Client: What is the target?

Consultant: It is a bacterial HEPN domain protein, possibly one domain of a longer chain. The site is mostly helical and mixes aromatic side chains with many charged ones.

Client: These are the sequences.

Target: METKAAAEWFKQAAYDIKSAETLFLKKQYIHCVFFCHLALEKTLKGIYVKKKGELPARTHNLLYFVEKLELKPEKEMDDFLTDLNSMSIPTRYPDSLAKMAKVFTRKRTKEMLDKSKGALKWAESLI

Starting binder, a 65-residue minibinder: MSEEEAEEILQALEDAKEDAANELLEAIDAKDDDDEESEELLQQAFENLFAADEALQDFIEFMQQ

Modelled complex:
């Protein structure tokens, strides 16, 4: 069951990053970033299950998993994960979609999406 | 729970998430910037997708127990 659960976390992360791509093409930038974060969260949970054999904490904090897994991302990756981590609450519980549209421009969202794909490849190298 | 039972539940939860995702895509296509109700429906469709995803995550965690 633990091996099956880790595989399911990774399967769902792959599904979520594809959802992020679709939402970007549909100009739904806040929702795109939501799925970027969700994909990385599920990937880190999958790695946690595989390496620790324990139930992952119920948290949206990516940096919790970076710490608990003792990962040492390079500075650029660490900066990106910190930035993406800060988007968890605004993308799930926006005060106003109109206000959030000013934050999630096409340019910024494309950068977040591309870096999320890179982070998923980096995370795959850890298993 | 048997592996077959777990797979059936996973498939049902994945199907529910896919249905919610399709409803979100429909709400996106129907969005009208001059209609606040269409924006509220879009947000509701997104929240429904989030709830379907949480149910799937809950079951993945249950499989570990």
């Amino acid at each position: 069951m633990e091996t099956k659960a880790a595989a399911e976390w990774f399967k769902q992360a792959a599904y979520d990053i594809k959802s992020a791509e679709t939402l970007f093409l549909k100009k739904q930038y806040i929702h795109c970033v939501f799925f970027c974060h969700l994909a990385l969260e599920k990937t880190l949970k999958g790695i946690y299950v595989k390496k620790k054999g324990e139930l992952p904490a119920r948290t949206h904090n990516l940096l919790y998993f970076v710490e608990k897994l003792e990962l040492k991302p390079e500075k650029e990756m660490d900066d990106f994960l910190t930035d993406l981590n800060s988007m968890s609450i605004p993308t799930r519980y926006p005060d106003s979609l109109a206000k959030m549209a000013k934050v999630f421009t096409r340019k910024r969202t494309k950068e977040m999406l591309d870096k999320s794909k890179g982070a998923l490849k980096w995370a795959e190298s850890l298993i | 729970m048997s592996e077959e039972e777990a797979e059936e539940i996973l498939q049902a939860l994945e199907d529910a998430k896919e249905d919610a995702a399709n409803e979100l895509l429909e709400a996106i296509d129907a969005k009208d910037d001059d209609d606040e109700e269409s924006e509220e429906l879009l947000q509701q469709a997104f929240e429904n997708l989030f709830a379907a995803d949480e149910a799937l995550q809950d079951f993945i965690e249950f499989m570990q127990q």

How is each mutant judged?

Consultant: Against the reference, the best design so far. Structures and changes in binding are all computed, not measured.

Client: What does I28M do in the binder's first helix?

Consultant: It is predicted to bind worse. Isoleucine rests against target K26 and Q28, whereas methionine only grazes Q28 and H31, and binder D29 loses its salt bridge to target K26. The compact, branched side chain may seat this end better.

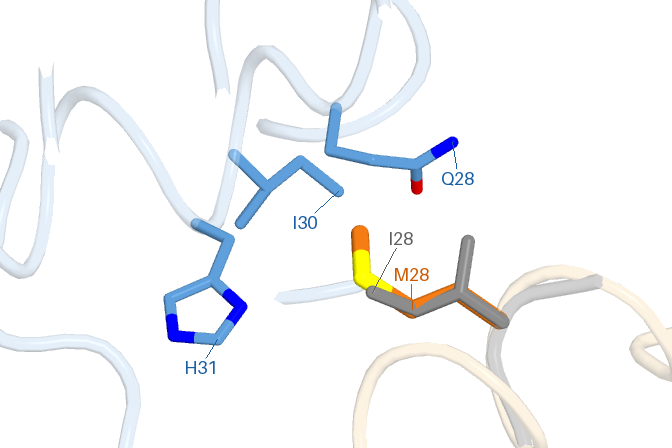
I28M near target Q28 and H31, with the old side chain gray, the new one orange and target residues blue. In every panel, a dashed line is a polar contact in that particular model; only those that persist from model to model count as bonds in the text.

Client: And F46Y with I60Y, in the second helix?

Consultant: Predicted binding is far weaker, and no reliable pose emerges. In the reference, F46 lies against target H31 and F34, and I60 against target A5, E8 and W9. Either tyrosine could crowd its patch.

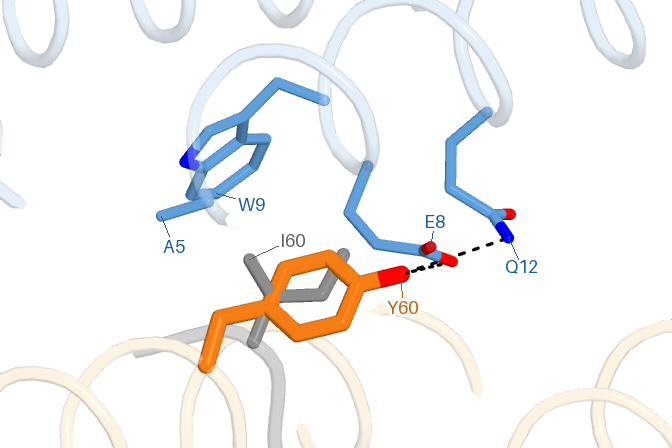
I60Y with target A5, E8, W9 and Q12.

Client: What about K17R with Q57M?

Consultant: The pair underperforms in silico. Arginine keeps the salt bridge to target D16 but loses lysine's contacts with Q12 and Y15. Methionine reaches target L38 but gives up glutamine's hydrogen bond to K45. Either loss could matter.

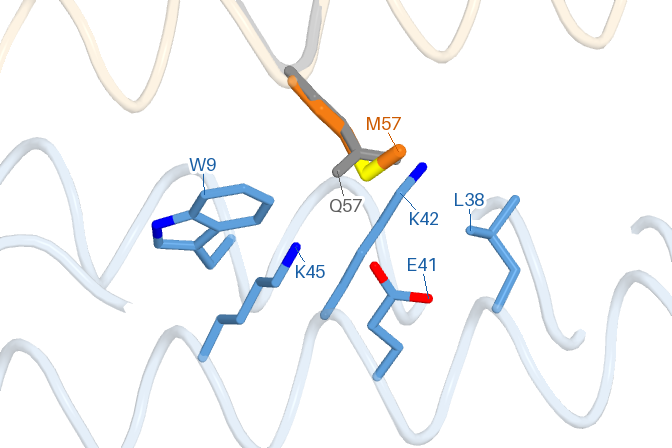
Q57M with target W9, L38, K42 and K45.

Client: Q65M, at the binder's C-terminus?

Consultant: It is predicted to be neutral. Glutamine only brushes target L55 and methionine finds no lasting contact, so little is at stake. The reference stays.

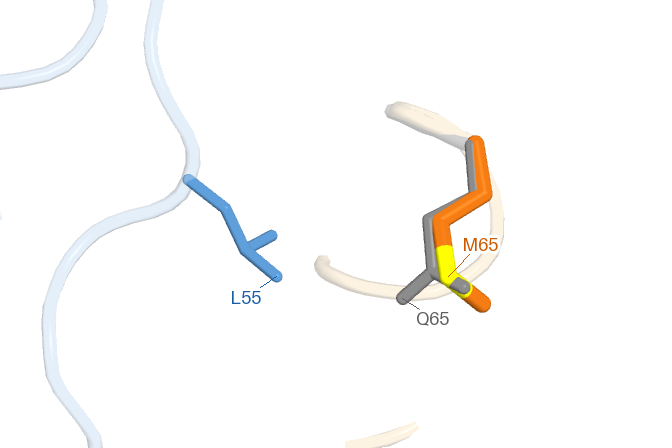
Q65M with target L55.

Client: How about F50Q with Q65R?

Consultant: This mutant is predicted to bind better and becomes the reference. Glutamine keeps phenylalanine's contact with target F34 but not with R92, and R65 still just skims target L55. A polar residue may suit this partly charged spot, but the contacts don't explain the gain or show which mutation supplies it.

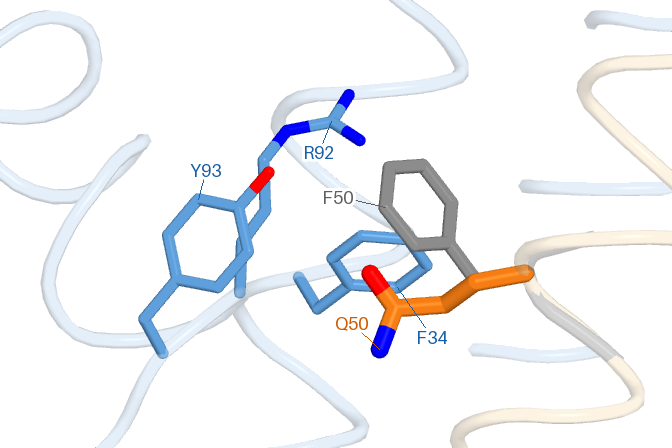
F50Q with target F34, R92 and Y93.

Client: What does E14R do?

Consultant: Predicted binding is stronger, so it is carried forward. Glutamate pairs with target K11 and hydrogen-bonds to Q12, but sits near the like-charged E8. Arginine bridges to E8 instead and lies along K11 despite their shared charge. Binder K17 also regains a hydrogen bond to target Q12. Complementing E8 appears to be the better trade.

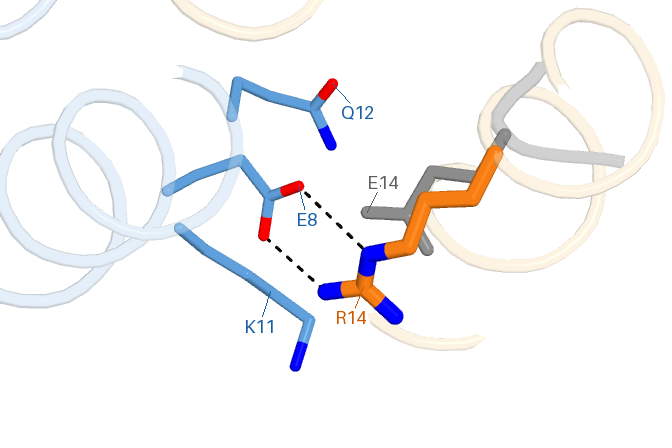
E14R with target E8, K11 and Q12.

Client: And I60Y by itself?

Consultant: It is predicted to bind far worse. Tyrosine keeps isoleucine's partners and adds hydrogen bonds to the backbone of target K4 and A5. However, binder M63 loses target K4 and A5, and binder Q64 loses target V49. The bulky ring probably pushes the end of the helix away.

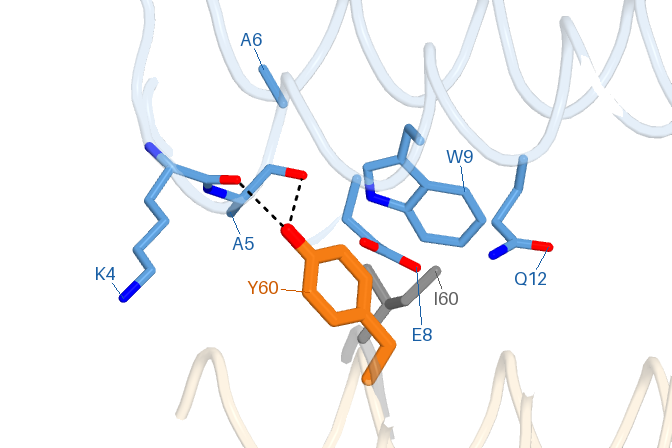
I60Y with target K4, A5, E8 and W9.

Client: What about L42R with E61Q?

Consultant: Together they are predicted to be strongly deleterious. Binder L42 lightly touches target Q28 and L97, while E61 meets target L55 and forms a salt bridge with R58. Neither replacement holds a contact. Losing that bridge is a plausible cause, though L42R may contribute.

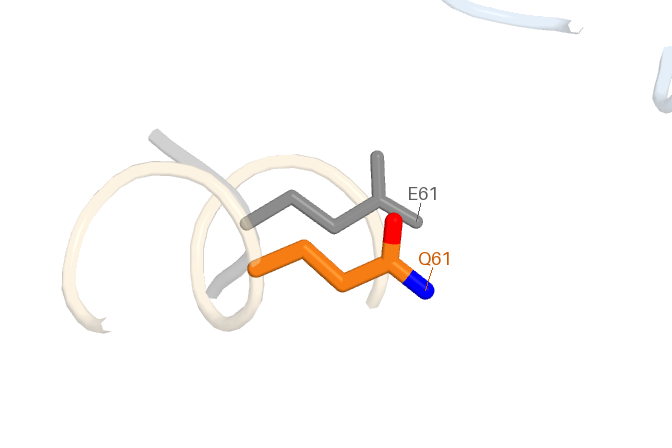
E61Q, with the reference overlaid on the mutant's pose.

Client: D29S with R65K?

Consultant: Predicted binding is much weaker, with no trustworthy pose. Serine cannot replace aspartate's salt bridge to target K26. That seems likelier to matter than a conservative swap at the tail, but the two are not separated.

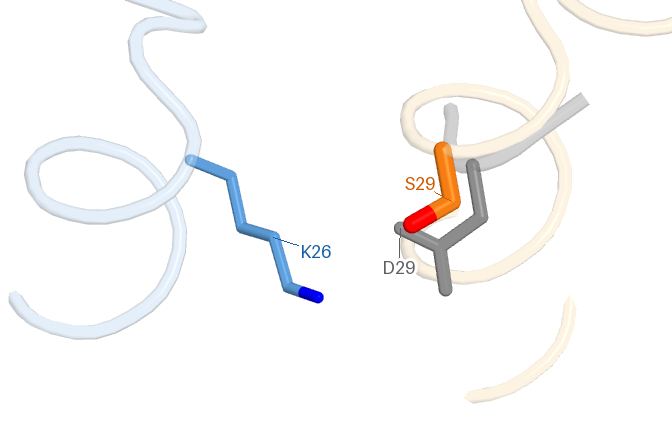
D29S with target K26, overlaid on the reference pose.

Client: What does M63P do?

Consultant: It underperforms in silico. Methionine covers target M1, K4 and A5, while proline makes no stable contact. Proline also disrupts helices, which may be why nearby binder E61 loses its packing against target L55 and R58.

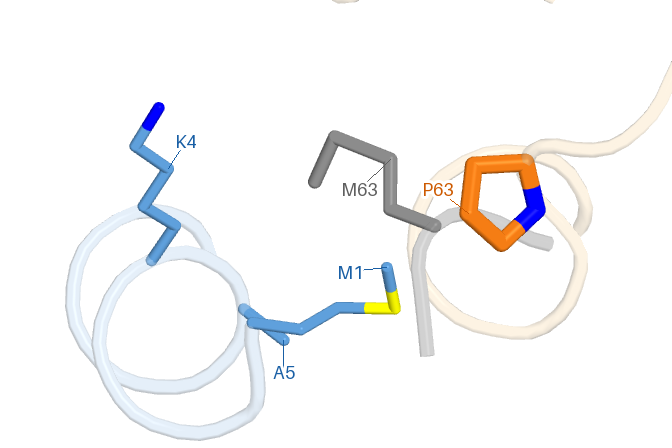
M63P with target M1, K4 and A5.

Client: And E18M with F46E?

Consultant: This mutant is predicted to bind far worse, and it docks differently. Position 18 loses a faint contact with target Y15, and position 46 leaves target H31 and F34. A carboxylate is probably a poor match for those rings, although E18M is not tested alone.

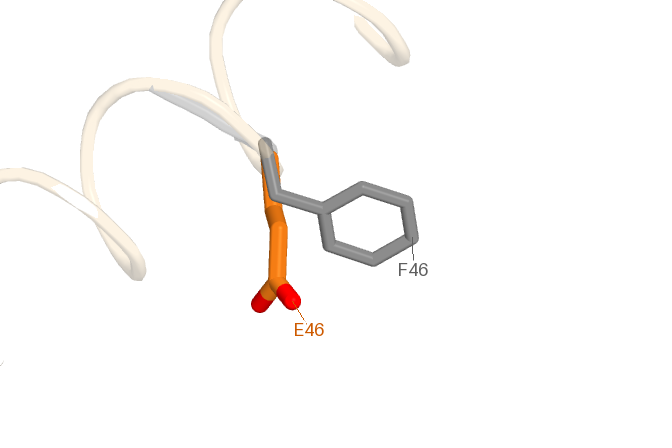
F46E, with the reference overlaid on the mutant's pose.

Client: How about L10F with Q57F?

Consultant: They underperform by a wide margin in silico. F10 adds target K4 to leucine's contact with E8, and F57 adds target L38, E41 and K45 to glutamine's W9 and K42. Yet binder K17 loses target Y15, and binder M63 loses target K4 and A5. The rings may gain local contact at the expense of the overall fit.

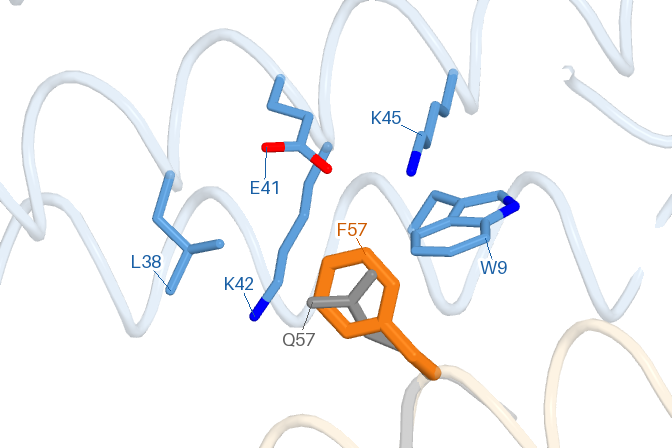
Q57F with target W9, L38, E41, K42 and K45.

Client: What about E18Y with L25Y?

Consultant: The pair outperforms in silico and becomes the reference. Both old side chains make only glancing contact. Y18 now lies against target Y15 and hydrogen-bonds to Q12, while Y25 spreads over target T22, L23 and K26 and hydrogen-bonds to S19. Binder A21 also meets target Y15. There seems to be room here for a ring with a hydroxyl, though neither mutation can be credited alone.

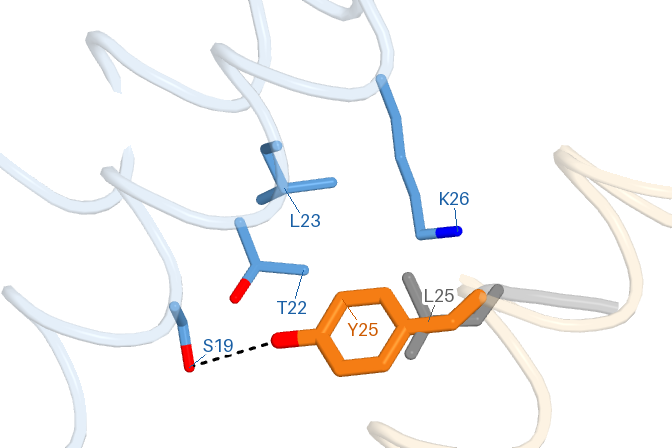
L25Y with target S19, T22, L23 and K26.

Client: D53E with E54D, in the binder's second helix?

Consultant: That mutant is predicted to bind worse. E53 keeps the salt bridge to target K42 and adds contact with L38, still near the like-charged D16. The shorter D54 loses glutamate's bridge to target R92 and only grazes R58. Charge is conserved, so reach may be the issue.

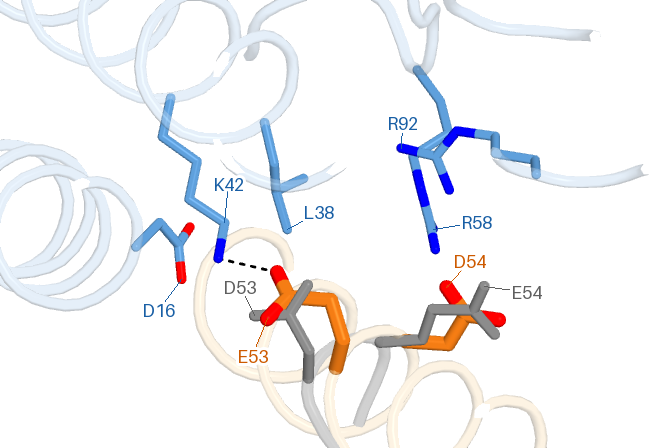
D53E and E54D with target D16, L38, K42, R58 and R92.

Client: And L24N with E61H?

Consultant: Predicted binding is far weaker, and the pose is uncertain. Histidine lacks the negative charge that pairs E61 with target R58, while L24 has only slight contact with target L23. This pair cannot show which change matters.

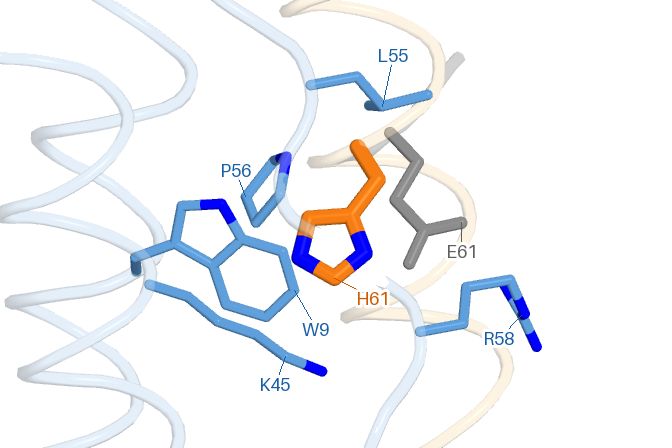
E61H with target W9, L55 and R58, overlaid on the reference pose.

Client: What does Q50S do?

Consultant: Predicted binding is about the same, and Q50 stays. Serine keeps only a trace of glutamine's contact with target F34, suggesting that this contact contributes little.

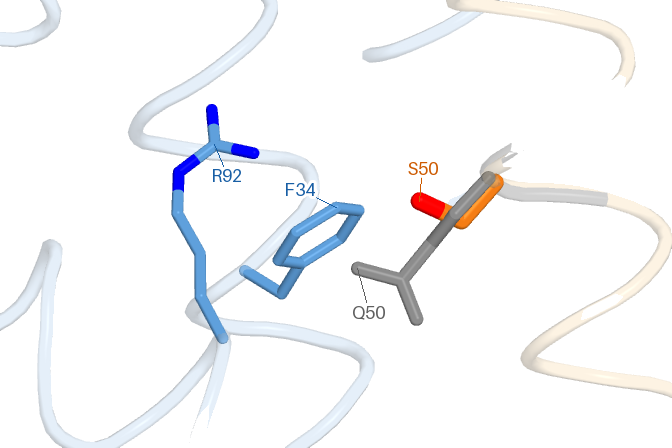
Q50S with target F34 and R92.

Client: And L24N by itself?

Consultant: It is predicted to be strongly deleterious, leaving no dependable pose. Leucine's slight contact with target L23 doesn't explain that. It may support the binder's own helices, which polar, helix-unfriendly asparagine would do poorly. L24N could thus account for the earlier result with E61H.

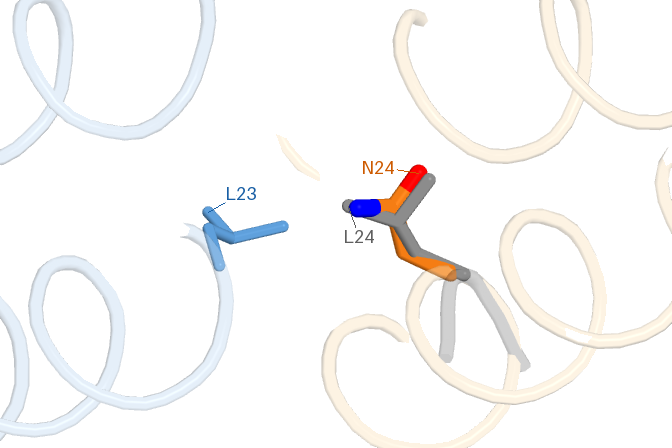
L24N with target L23, overlaid on the reference pose.

Client: What about F46H with L56G?

Consultant: The mutant is predicted to bind much worse and cannot be placed with confidence. Histidine offers a smaller, more polar ring to target H31 and F34. Glycine removes leucine's contact with target Q12 and may loosen the helix. Either could be responsible.

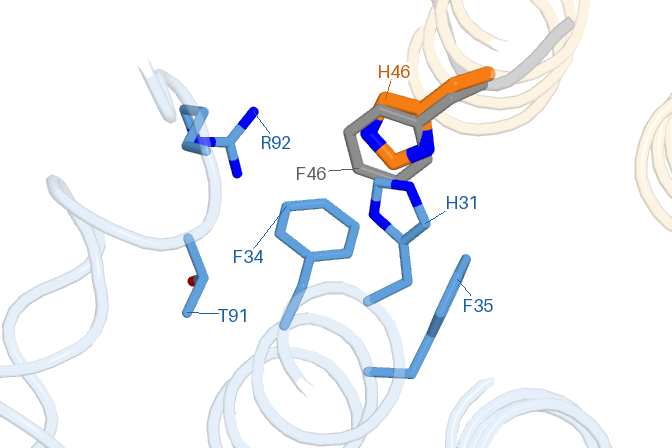
F46H with target H31, F34, F35 and R92, overlaid on the reference pose.

Client: Which design is best overall?

Consultant: The one carrying E14R, E18Y, L25Y, F50Q and Q65R. It is predicted to bind far better than the start, with a confidently modelled interface.

Final binder: MSEEEAEEILQALRDAKYDAANELYEAIDAKDDDDEESEELLQQAFENLQAADEALQDFIEFMQR

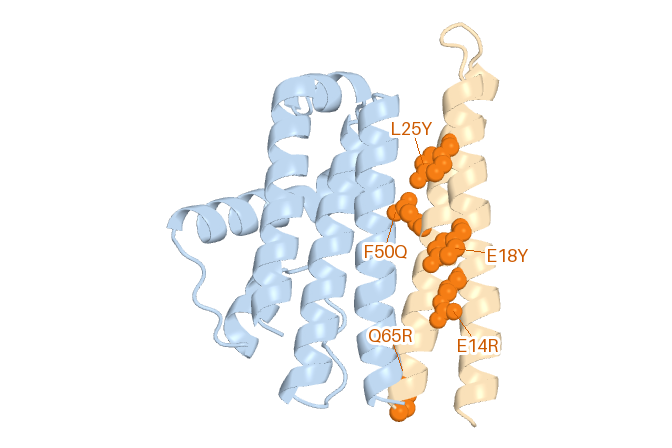
The final complex, with the target pale blue, the binder pale orange and the changed side chains as orange spheres.

Client: So what does this target want from a binder?

Consultant: On the binder's first helix, the predictions favor arginine at 14 facing target E8, lysine at 17 facing D16, and tyrosines at 18 and 25, taken together, along the target's Q12 to K26 stretch. They also favor keeping binder L24, I28 and D29.

On the second helix, they favor hydrophobic side chains of the existing size: F46 against target H31 and F34, I60 against target A5 and W9, and M63 against the target's N-terminus. Acidic residues at binder 53, 54 and 61 complement target K42, R92 and R58. Positions 50 and 65 tolerate some variation.

The predictions argue against tyrosine at binder 60, proline at 63 and asparagine at 24. Replacing binder F46, Q57, D29 or E61 also looks risky, although that evidence comes only from paired mutations. Added contacts appear to help only when neighboring residues keep theirs.